User: What surface does this 64-residue minibinder cover on its target, a fibronectin type-III domain-containing protein from Entotheonella?
Target: MPEVDFTVFIEINATDGDAGLQGKLDGDAWNLATVMRPDGATIFEFTPQNNLMDHGVTELQWESNEPPFTELPLADFLGRFPAGEYTAQIVTIEGEPLMDTSELTHNLPAGPVITAPEADAVVASGEDLTIMWEPVVDDIQRPGAGDLGSAIVSYLVVVEHESEDADEELAFLISADETQAVVPGSFLKPDRIYKIEVGAREESGNQTFTEHDVCTGVCPEEEE
Starting binder: PQLIFKFTRDKSGLATLIVISVDDDGEEKVLEEAVVENASFSLAERIFSSIASKYQFFFRRRRR

The predicted pose of the binder on its target:
């Protein structure tokens, strides 16, 4: 088993229209970490200071900025982060160099098409809600072509409400051969707006989300 | 099969986190349960992340 574990992938919000690079590094206690693109250029360097330098770090998770596609088109984002082998190198607190690699692909799922509930639907509080979506077969770069170059490995469904009075979240990790999730009615309280997200993750780790808002009761209109 | 992560926190600070497995026959089993009074959002998020990593489930940072 490797003594360092490195993963990098792209996450896309198909509704908001943005993309970001995410990374995770976990290993034996280290005090220097470097991440490099396929051409060898360093994109990330982290070293703790003082007592933490001597003590060491084991896990670091990070995400990039996510400019909207209106500012940074997806093709330009992908140009910044070419597909290929990304390398993480660490130096342990004992001075041992370790490395791991992660393959970043540009196999990017299209945002799942949520077929139920419809965006901005009014749904009943206290009753089970079935969220349904179509299997993802497209790459978001070529809508409608059915040519995603890798298999979907899972779906993630998130239903959340956040207000001054409550923070509530329900998440479902669902196998790739299923395309629905049932929200128990006990989770759905009256007079709320819930955000529903459905994300598709493909073999290399890239994930794309689609969002729908729904409400229980009268949905407030956004004021001018 | 599914894994379900349910997190709630109300304004009184009562937070619950439940992890449930659902098999292909629809049978549910509670795998984890945590109930914390007077929880801040950051405490509840930390508990969620700790439990999620036990099941190799990535917690979404953007959900904050």
């Amino acid at each position: 088993m490797p003594e360092v574990d490195f993963t990098v992938f792209i996450e896309i919000n198909a509704t908001d229209g943005d993309a970001g690079l995410q990374g995770k590094l976990d290993g034996d206690a280290w005090n220097l970490a470097t991440v490099m693109r396929p051409d060898g250029a360093t994109i990330f360097e982290f070293t703790p200071q003082n007592n933490l330098m001597d003590h060491g770090v084991t896990e670091l998770q990070w995400e990039s900025n996510e400019p909207p596609f209106t500012e940074l088109p997806l093709a330009d984002f992908l140009g910044r982060f070419p597909a290929g082998e990304y390398t993480a190198q660490i130096v342990t607190i004992e001075g041992e160099p370790l490395m791991d690699t992660s393959e970043l692909t540009h196999n990017l799922p299209a945002g799942p098409v949520i077929t139920a509930p419809e965006a901005d639907a009014v749904v009943a509080s206290g009753e089970d809600l079935t969220i349904m979506w179509e299997p993802v077969v497209d790459d978001i770069q070529r809508p409608g072509a059915g040519d995603l170059g890798s298999a979907i490995v899972s779906y993630l469904v998130v239903v959340e409400h956040e207000s001054e009075d409550a923070d509530e979240e329900l998440a479902f990790l669902i196998s790739a051969d299923e395309t629905q999730a049932v929200v128990p009615g006990s989770f759905l309280k009256p007079d709320r707006i819930y955000k529903i997200e459905v994300g598709a993750r493909e073999e290399s780790g890239n994930q794309t989300f689609t969002e729908h808002d729904v409400c229980t009761g009268v949905c407030p209109e956004e004021e001018e | 099969p599914q894994l379900i992560f349910k997190f709630t926190r109300d304004k009184s600070g009562l937070a619950t986190l439940i992890v449930i497995s659902v098999d292909d026959d629809g049978e549910e089993k509670v795998l984890e349960e945590a109930v914390v009074e007077n929880a801040s959002f950051s405490l509840a998020e930390r508990i969620f992340s700790s439990i999620a990593s036990k099941y190799q489930f990535f917690f979404r940072r953007r959900r904050r």

Model: The site consists mostly of beta strands and mixes hydrophobic and charged side chains. Every structure and outcome here is computed, with nothing measured in a lab.

User: What does the first step, Q2->V, S40->T and F41->R, do?

Model: These sit in the binder's first strand, a loop and the helix, respectively. The starting design cannot be placed reliably, so their original contacts are unknown. The trio is predicted to improve binding and becomes the running best. V2 rests against target F172 and I174, R41 forms salt bridges with target E162, D167 and E169, and T40 makes no lasting contact. Both the hydrophobic match and the charge match may help, though neither is isolated.

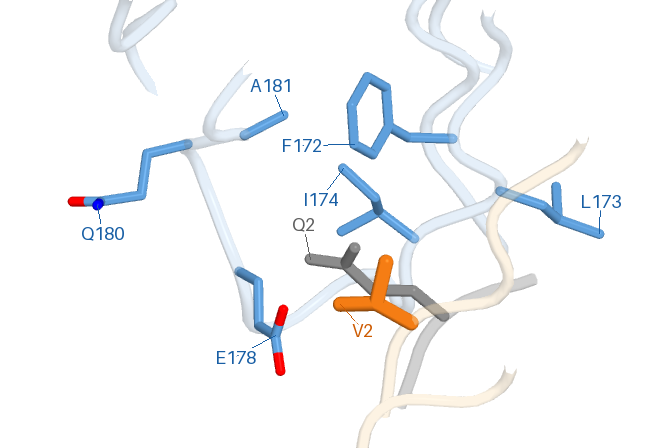
Q2->V near target F172, L173 and I174, with the old side chain gray, the new one orange and target residues blue. These views use one predicted model apiece and draw its polar contacts as dashes; the description keeps to bonds found in a majority of the models.

User: What about R60->Y in the helix?

Model: R60 forms salt bridges with target E11 and E197 and lies against F209. The substitution is predicted to impair binding and is dropped. Tyrosine still meets F209, but losing both bridges probably costs it in this pose.

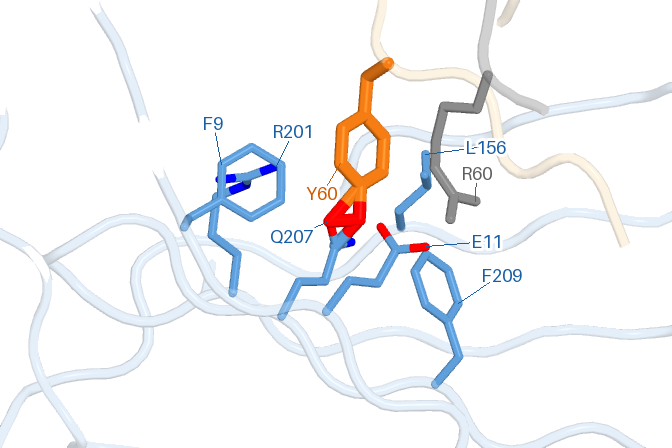
R60->Y near target E11 and F209, with the old binder overlaid on the new pose.

User: And P1->D, K6->I and R62->L?

Model: Terminal P1 grazes the target around L173, strand residue K6 leans on target L170, and loop residue R62 has no stable partner. The prediction is impaired binding, so the running best stands. The replacements make similar contacts, while binder I4 loses target L170, which leaves no clear culprit.

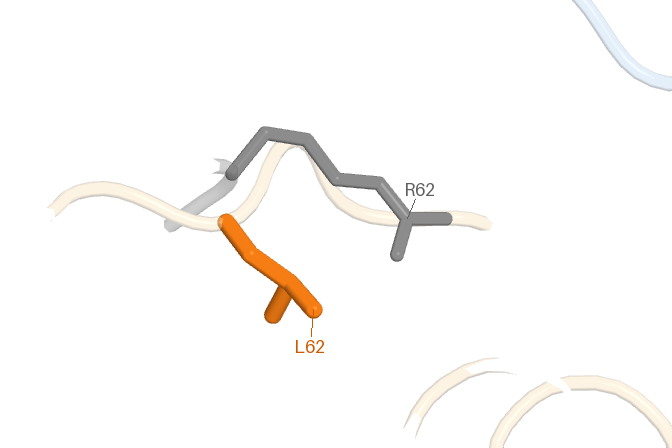
R62->L, with the old binder overlaid on the new pose and no target residue close enough to draw.

User: How does E45->K fare?

Model: On the helix, E45 sits near target E169, another negative charge. The reversal is predicted to improve binding and is kept. K45 forms a salt bridge with E169, which binder R41 gives up. Turning repulsion into attraction is the likely benefit.

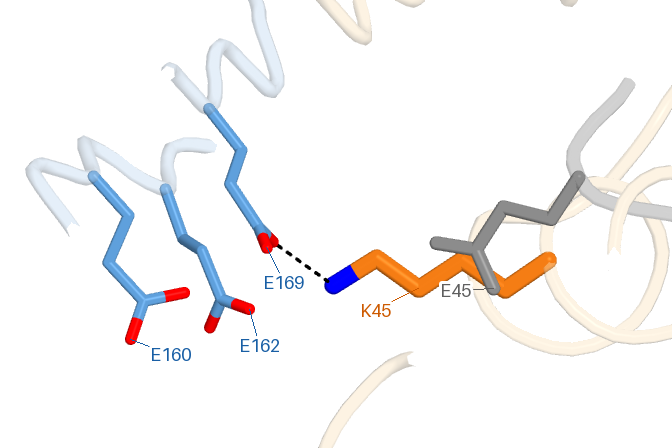
E45->K beside target E160, E162 and E169.

User: What happens with L3->N, D10->E and R61->E?

Model: Strand residue L3 contacts target L173 through packing and a backbone hydrogen bond. D10, along the strand, brushes target D165, and loop residue R61 brushes target E63. This step is predicted to impair binding severely and is discarded. N3 retains only the backbone bond, E10 still brushes D165, and E61 has no partner. Asparagine's poor strand propensity or added negative charge near an acidic surface could contribute.

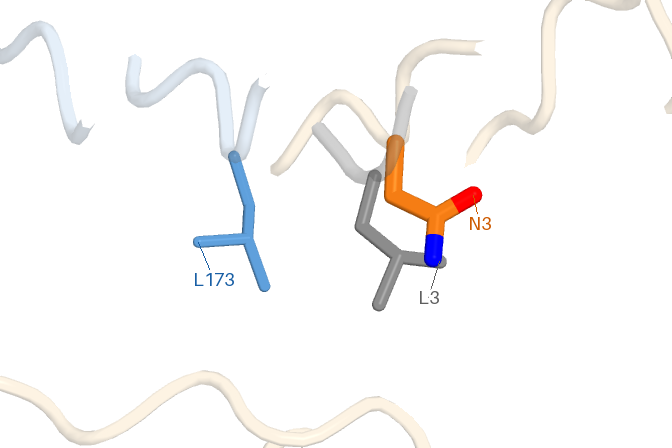
L3->N beside target L173.

User: And R64->L, at the binder's tail?

Model: R64 only grazes target D16. Predicted binding is essentially unchanged, and arginine stays. L64 has no lasting contact, so there seems little at stake here, although binder R63 gains a salt bridge with target E63.

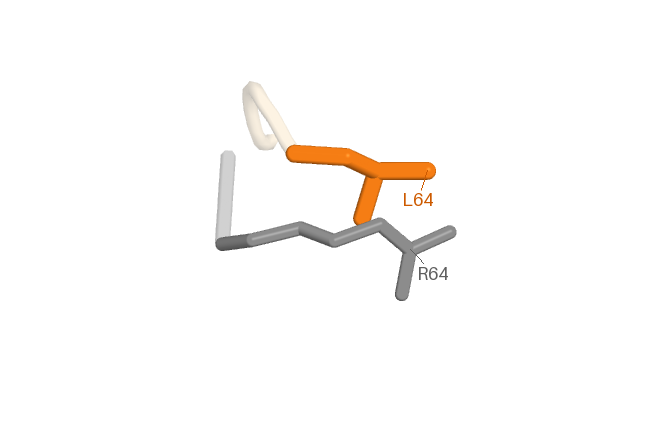
R64->L, with the old binder overlaid on the new pose and no target residue within drawing range.

User: What of R9->L, F59->N and R61->Y?

Model: Strand residue R9 holds target D167 by a backbone hydrogen bond, packing and a salt bridge. Helix residue F59 skims target E169, and R61 skims target E63. A large impairment of binding is predicted, so none is retained. N59 hydrogen-bonds to target Q22 and Q61, and Y61 to E169, but L9 keeps only its backbone bond. Removing two positive charges may outweigh the new bonds.

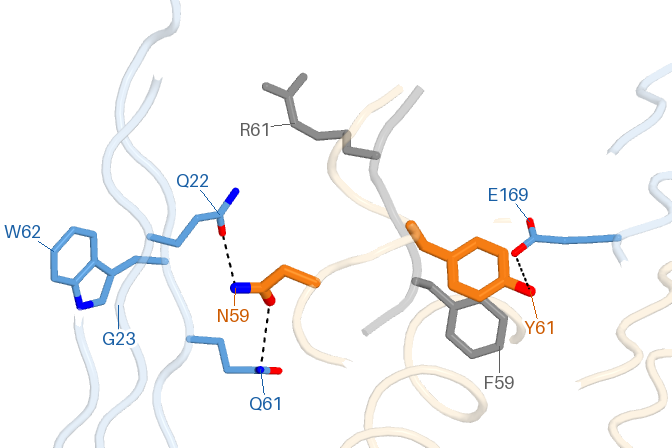
F59->N and R61->Y near target Q22, Q61 and E169, with the old binder overlaid on the new pose.

User: What does L3->I do?

Model: L3 lies against target L173 and bonds to its backbone. Isoleucine is predicted to improve binding and joins the running best. It keeps the bond but loses the packing, so contacts don't explain the gain. Its beta-branched shape may favor the strand conformation.

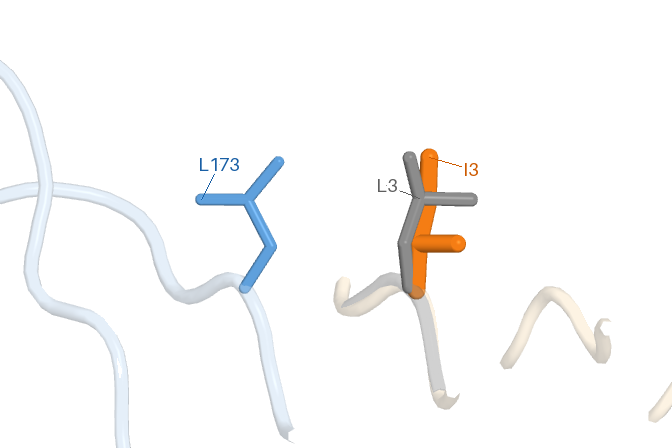
L3->I beside target L173.

User: How about R9->M, R60->E and R62->H?

Model: R9 bridges to target D167 and R60 to target E11 and E197, while R62 touches target E162 near the like-charged K195. Together the substitutions are predicted to impair binding and are set aside. M9 keeps only the backbone bond, E60 loses its partners, and H62 hydrogen-bonds to target E63. The lost salt bridges plausibly matter, despite new ones elsewhere.

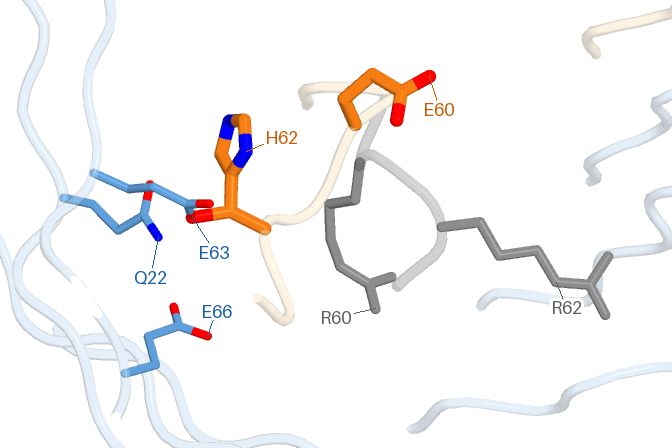
R62->H and R60->E with target Q22, E63 and E66, the old binder overlaid on the new pose.

User: And S49->R, A52->I and R60->Y, all in the helix?

Model: S49 and A52 have no stable contacts, while R60 holds target E11, E197 and F209. This combination is predicted to improve binding and carries forward. The pose shifts: R49 bridges to target E160, E169 and E197, I52 meets target L156, and Y60 meets target V153. Since R60->Y alone was unfavorable, tyrosine may suit only the new pose, or the other substitutions may offset its cost.

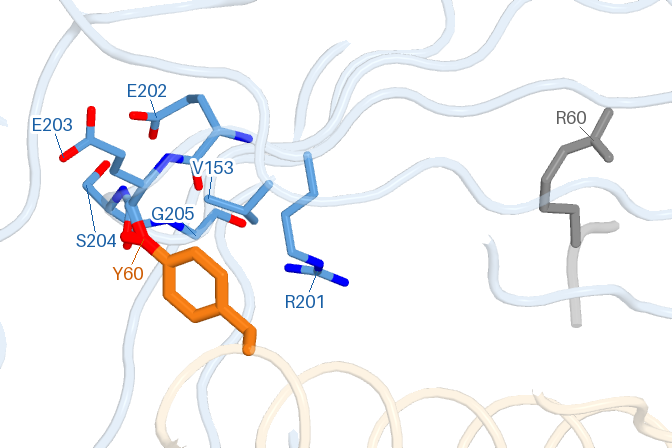
R60->Y near target V153 and R201, with the old binder overlaid on the new pose.

User: What follows from D10->Y, K11->H and Y60->R?

Model: D10 grazes target D165 and A166, loop residue K11 has a salt bridge and backbone bond with D165, and Y60 rests on target V153. Impaired binding is predicted, leaving the running best in place. Y10 touches A166 and H11 adds hydrogen bonds, but the bridge disappears and R60 only skims the target. Either loss could be responsible.

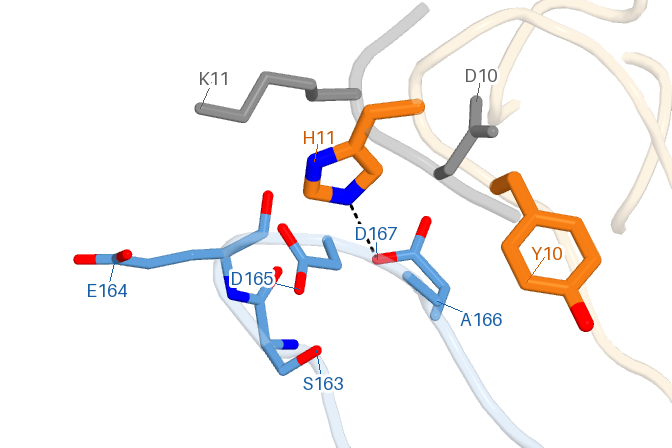
K11->H and D10->Y beside target S163 through D167.

User: What about I4->H?

Model: Strand residue I4 lies against target F172. Histidine is predicted to impair binding, so isoleucine remains. H4 still meets F172, but binder V2 no longer does, suggesting that a more polar side chain disturbs this hydrophobic cluster.

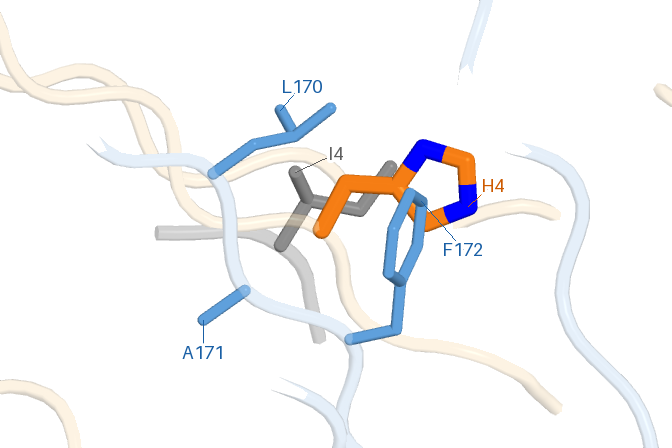
I4->H beside target L170, A171 and F172.

User: And K54->N?

Model: K54, on the helix, has no regular target partner. The step leaves predicted binding about level and is not adopted. N54 hydrogen-bonds to target K24 and Q61, perhaps merely replacing bonds to water.

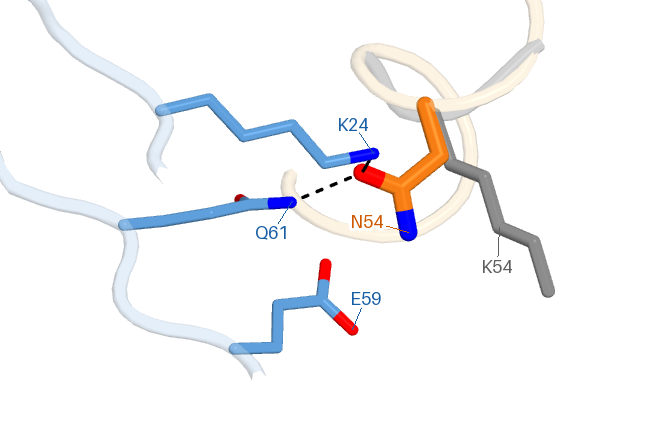
K54->N near target K24, E59 and Q61.

User: What does S53->L do next door?

Model: S53 lightly contacts target Q61. Leucine is predicted to improve binding and enters the running best. It settles against target F9, probably burying hydrophobic surface that serine could not cover. Binder Q56 also gains a hydrogen bond to target Q207.

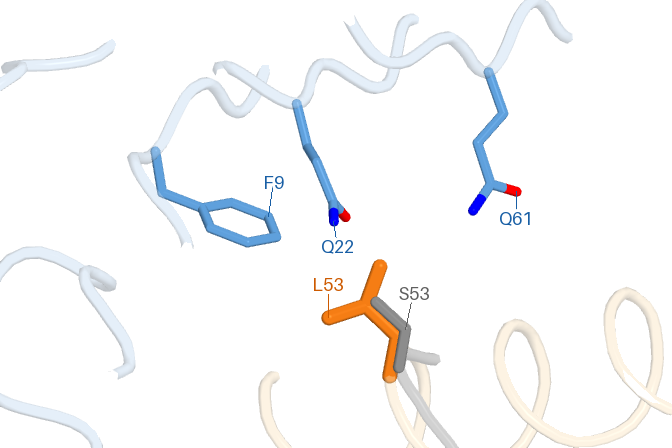
S53->L near target F9, Q22 and Q61.

User: How do R9->G, D10->A and R62->K fare?

Model: R9 bridges to target D167, D10 grazes target D165 and A166, and R62 now hydrogen-bonds to target S102, E103 and S204. The set is predicted to impair binding and is dropped. A10 and K62 preserve most of those contacts, but G9 retains only the backbone bond, and binder R41 loses target E162. Lost salt bridges and glycine's flexibility in a strand are plausible causes.

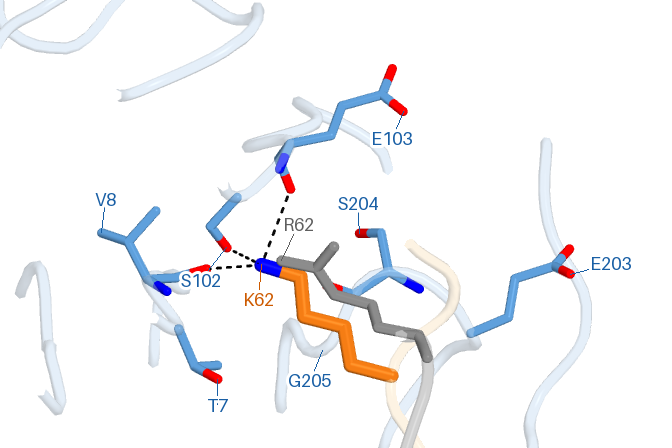
R62->K among target V8, S102, E103 and S204.

User: What about F7->Q, R46->S and I51->T?

Model: Strand residue F7 leans on target E169 and bonds to its backbone, while helix residues R46 and I51 lack lasting contacts. Improved binding is predicted, and all three are kept. Q7 retains just the backbone bond, and S46 and T51 stay unengaged, so their own contacts offer no explanation. The helix may seat better, since binder F48 gains target L170 and A171, and binder R49 gains target V158.

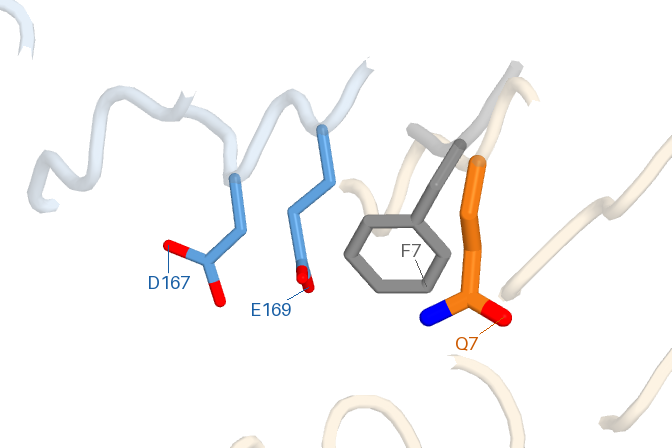
F7->Q beside target D167 and E169.

User: And R63->K?

Model: In the tail, R63 makes no persistent contact. The swap has no appreciable effect on predicted binding and is not kept. Lysine is likewise unengaged and carries the same charge, which probably explains the tie.

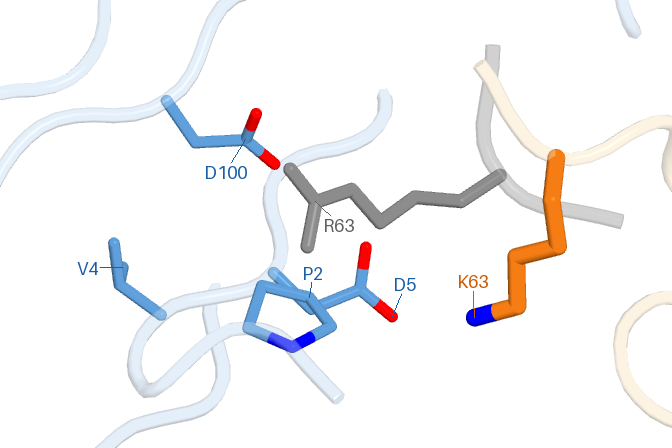
R63->K with target P2, V4, D5 and D100.

User: Which design is best overall, and what does this target want?

Model: The design carrying F7->Q, R46->S and I51->T with all the earlier retained substitutions is predicted to bind far better than the start: PVIIFKQTRDKSGLATLIVISVDDDGEEKVLEEAVVENATRSLAKSIFRSTILKYQFFFYRRRR

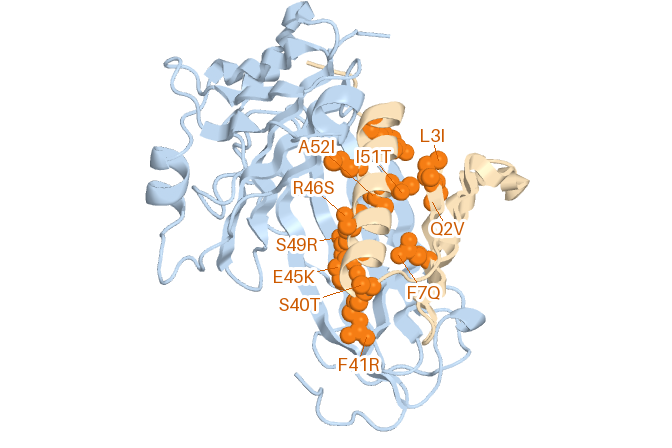
The final complex, with the target pale blue, the binder pale orange and side chains that differ from the start as orange spheres.

The predictions favor a binder strand and adjoining loop whose positions 3, 5, 7, 9 and 11 pair with the backbone of target L173, A171, E169, D167 and D165. Beta-branched hydrophobic residues suit binder positions 2 to 4, beside target F172 and L173.

They also favor positive side chains facing the target's acids: binder R9 at D167, R41 at E162 and D167, K45 at E160 and E162, and R49 at E197. Along the helix, hydrophobic or aromatic F48, I52, L53, F57 and Y60 cover a target surface including L170, L156, F9 and V153, while binder Q56 hydrogen-bonds to target R201 and Q207. Single substitutions support binder I3, I4, K45 and L53 most directly.

The predictions disfavor histidine at binder position 4 and an acid at 45. They also argue against removing R9, although that was never tried alone. The choice at position 60 seems to depend on the rest of the helix, and extra hydrogen bonds do not reliably raise predicted affinity.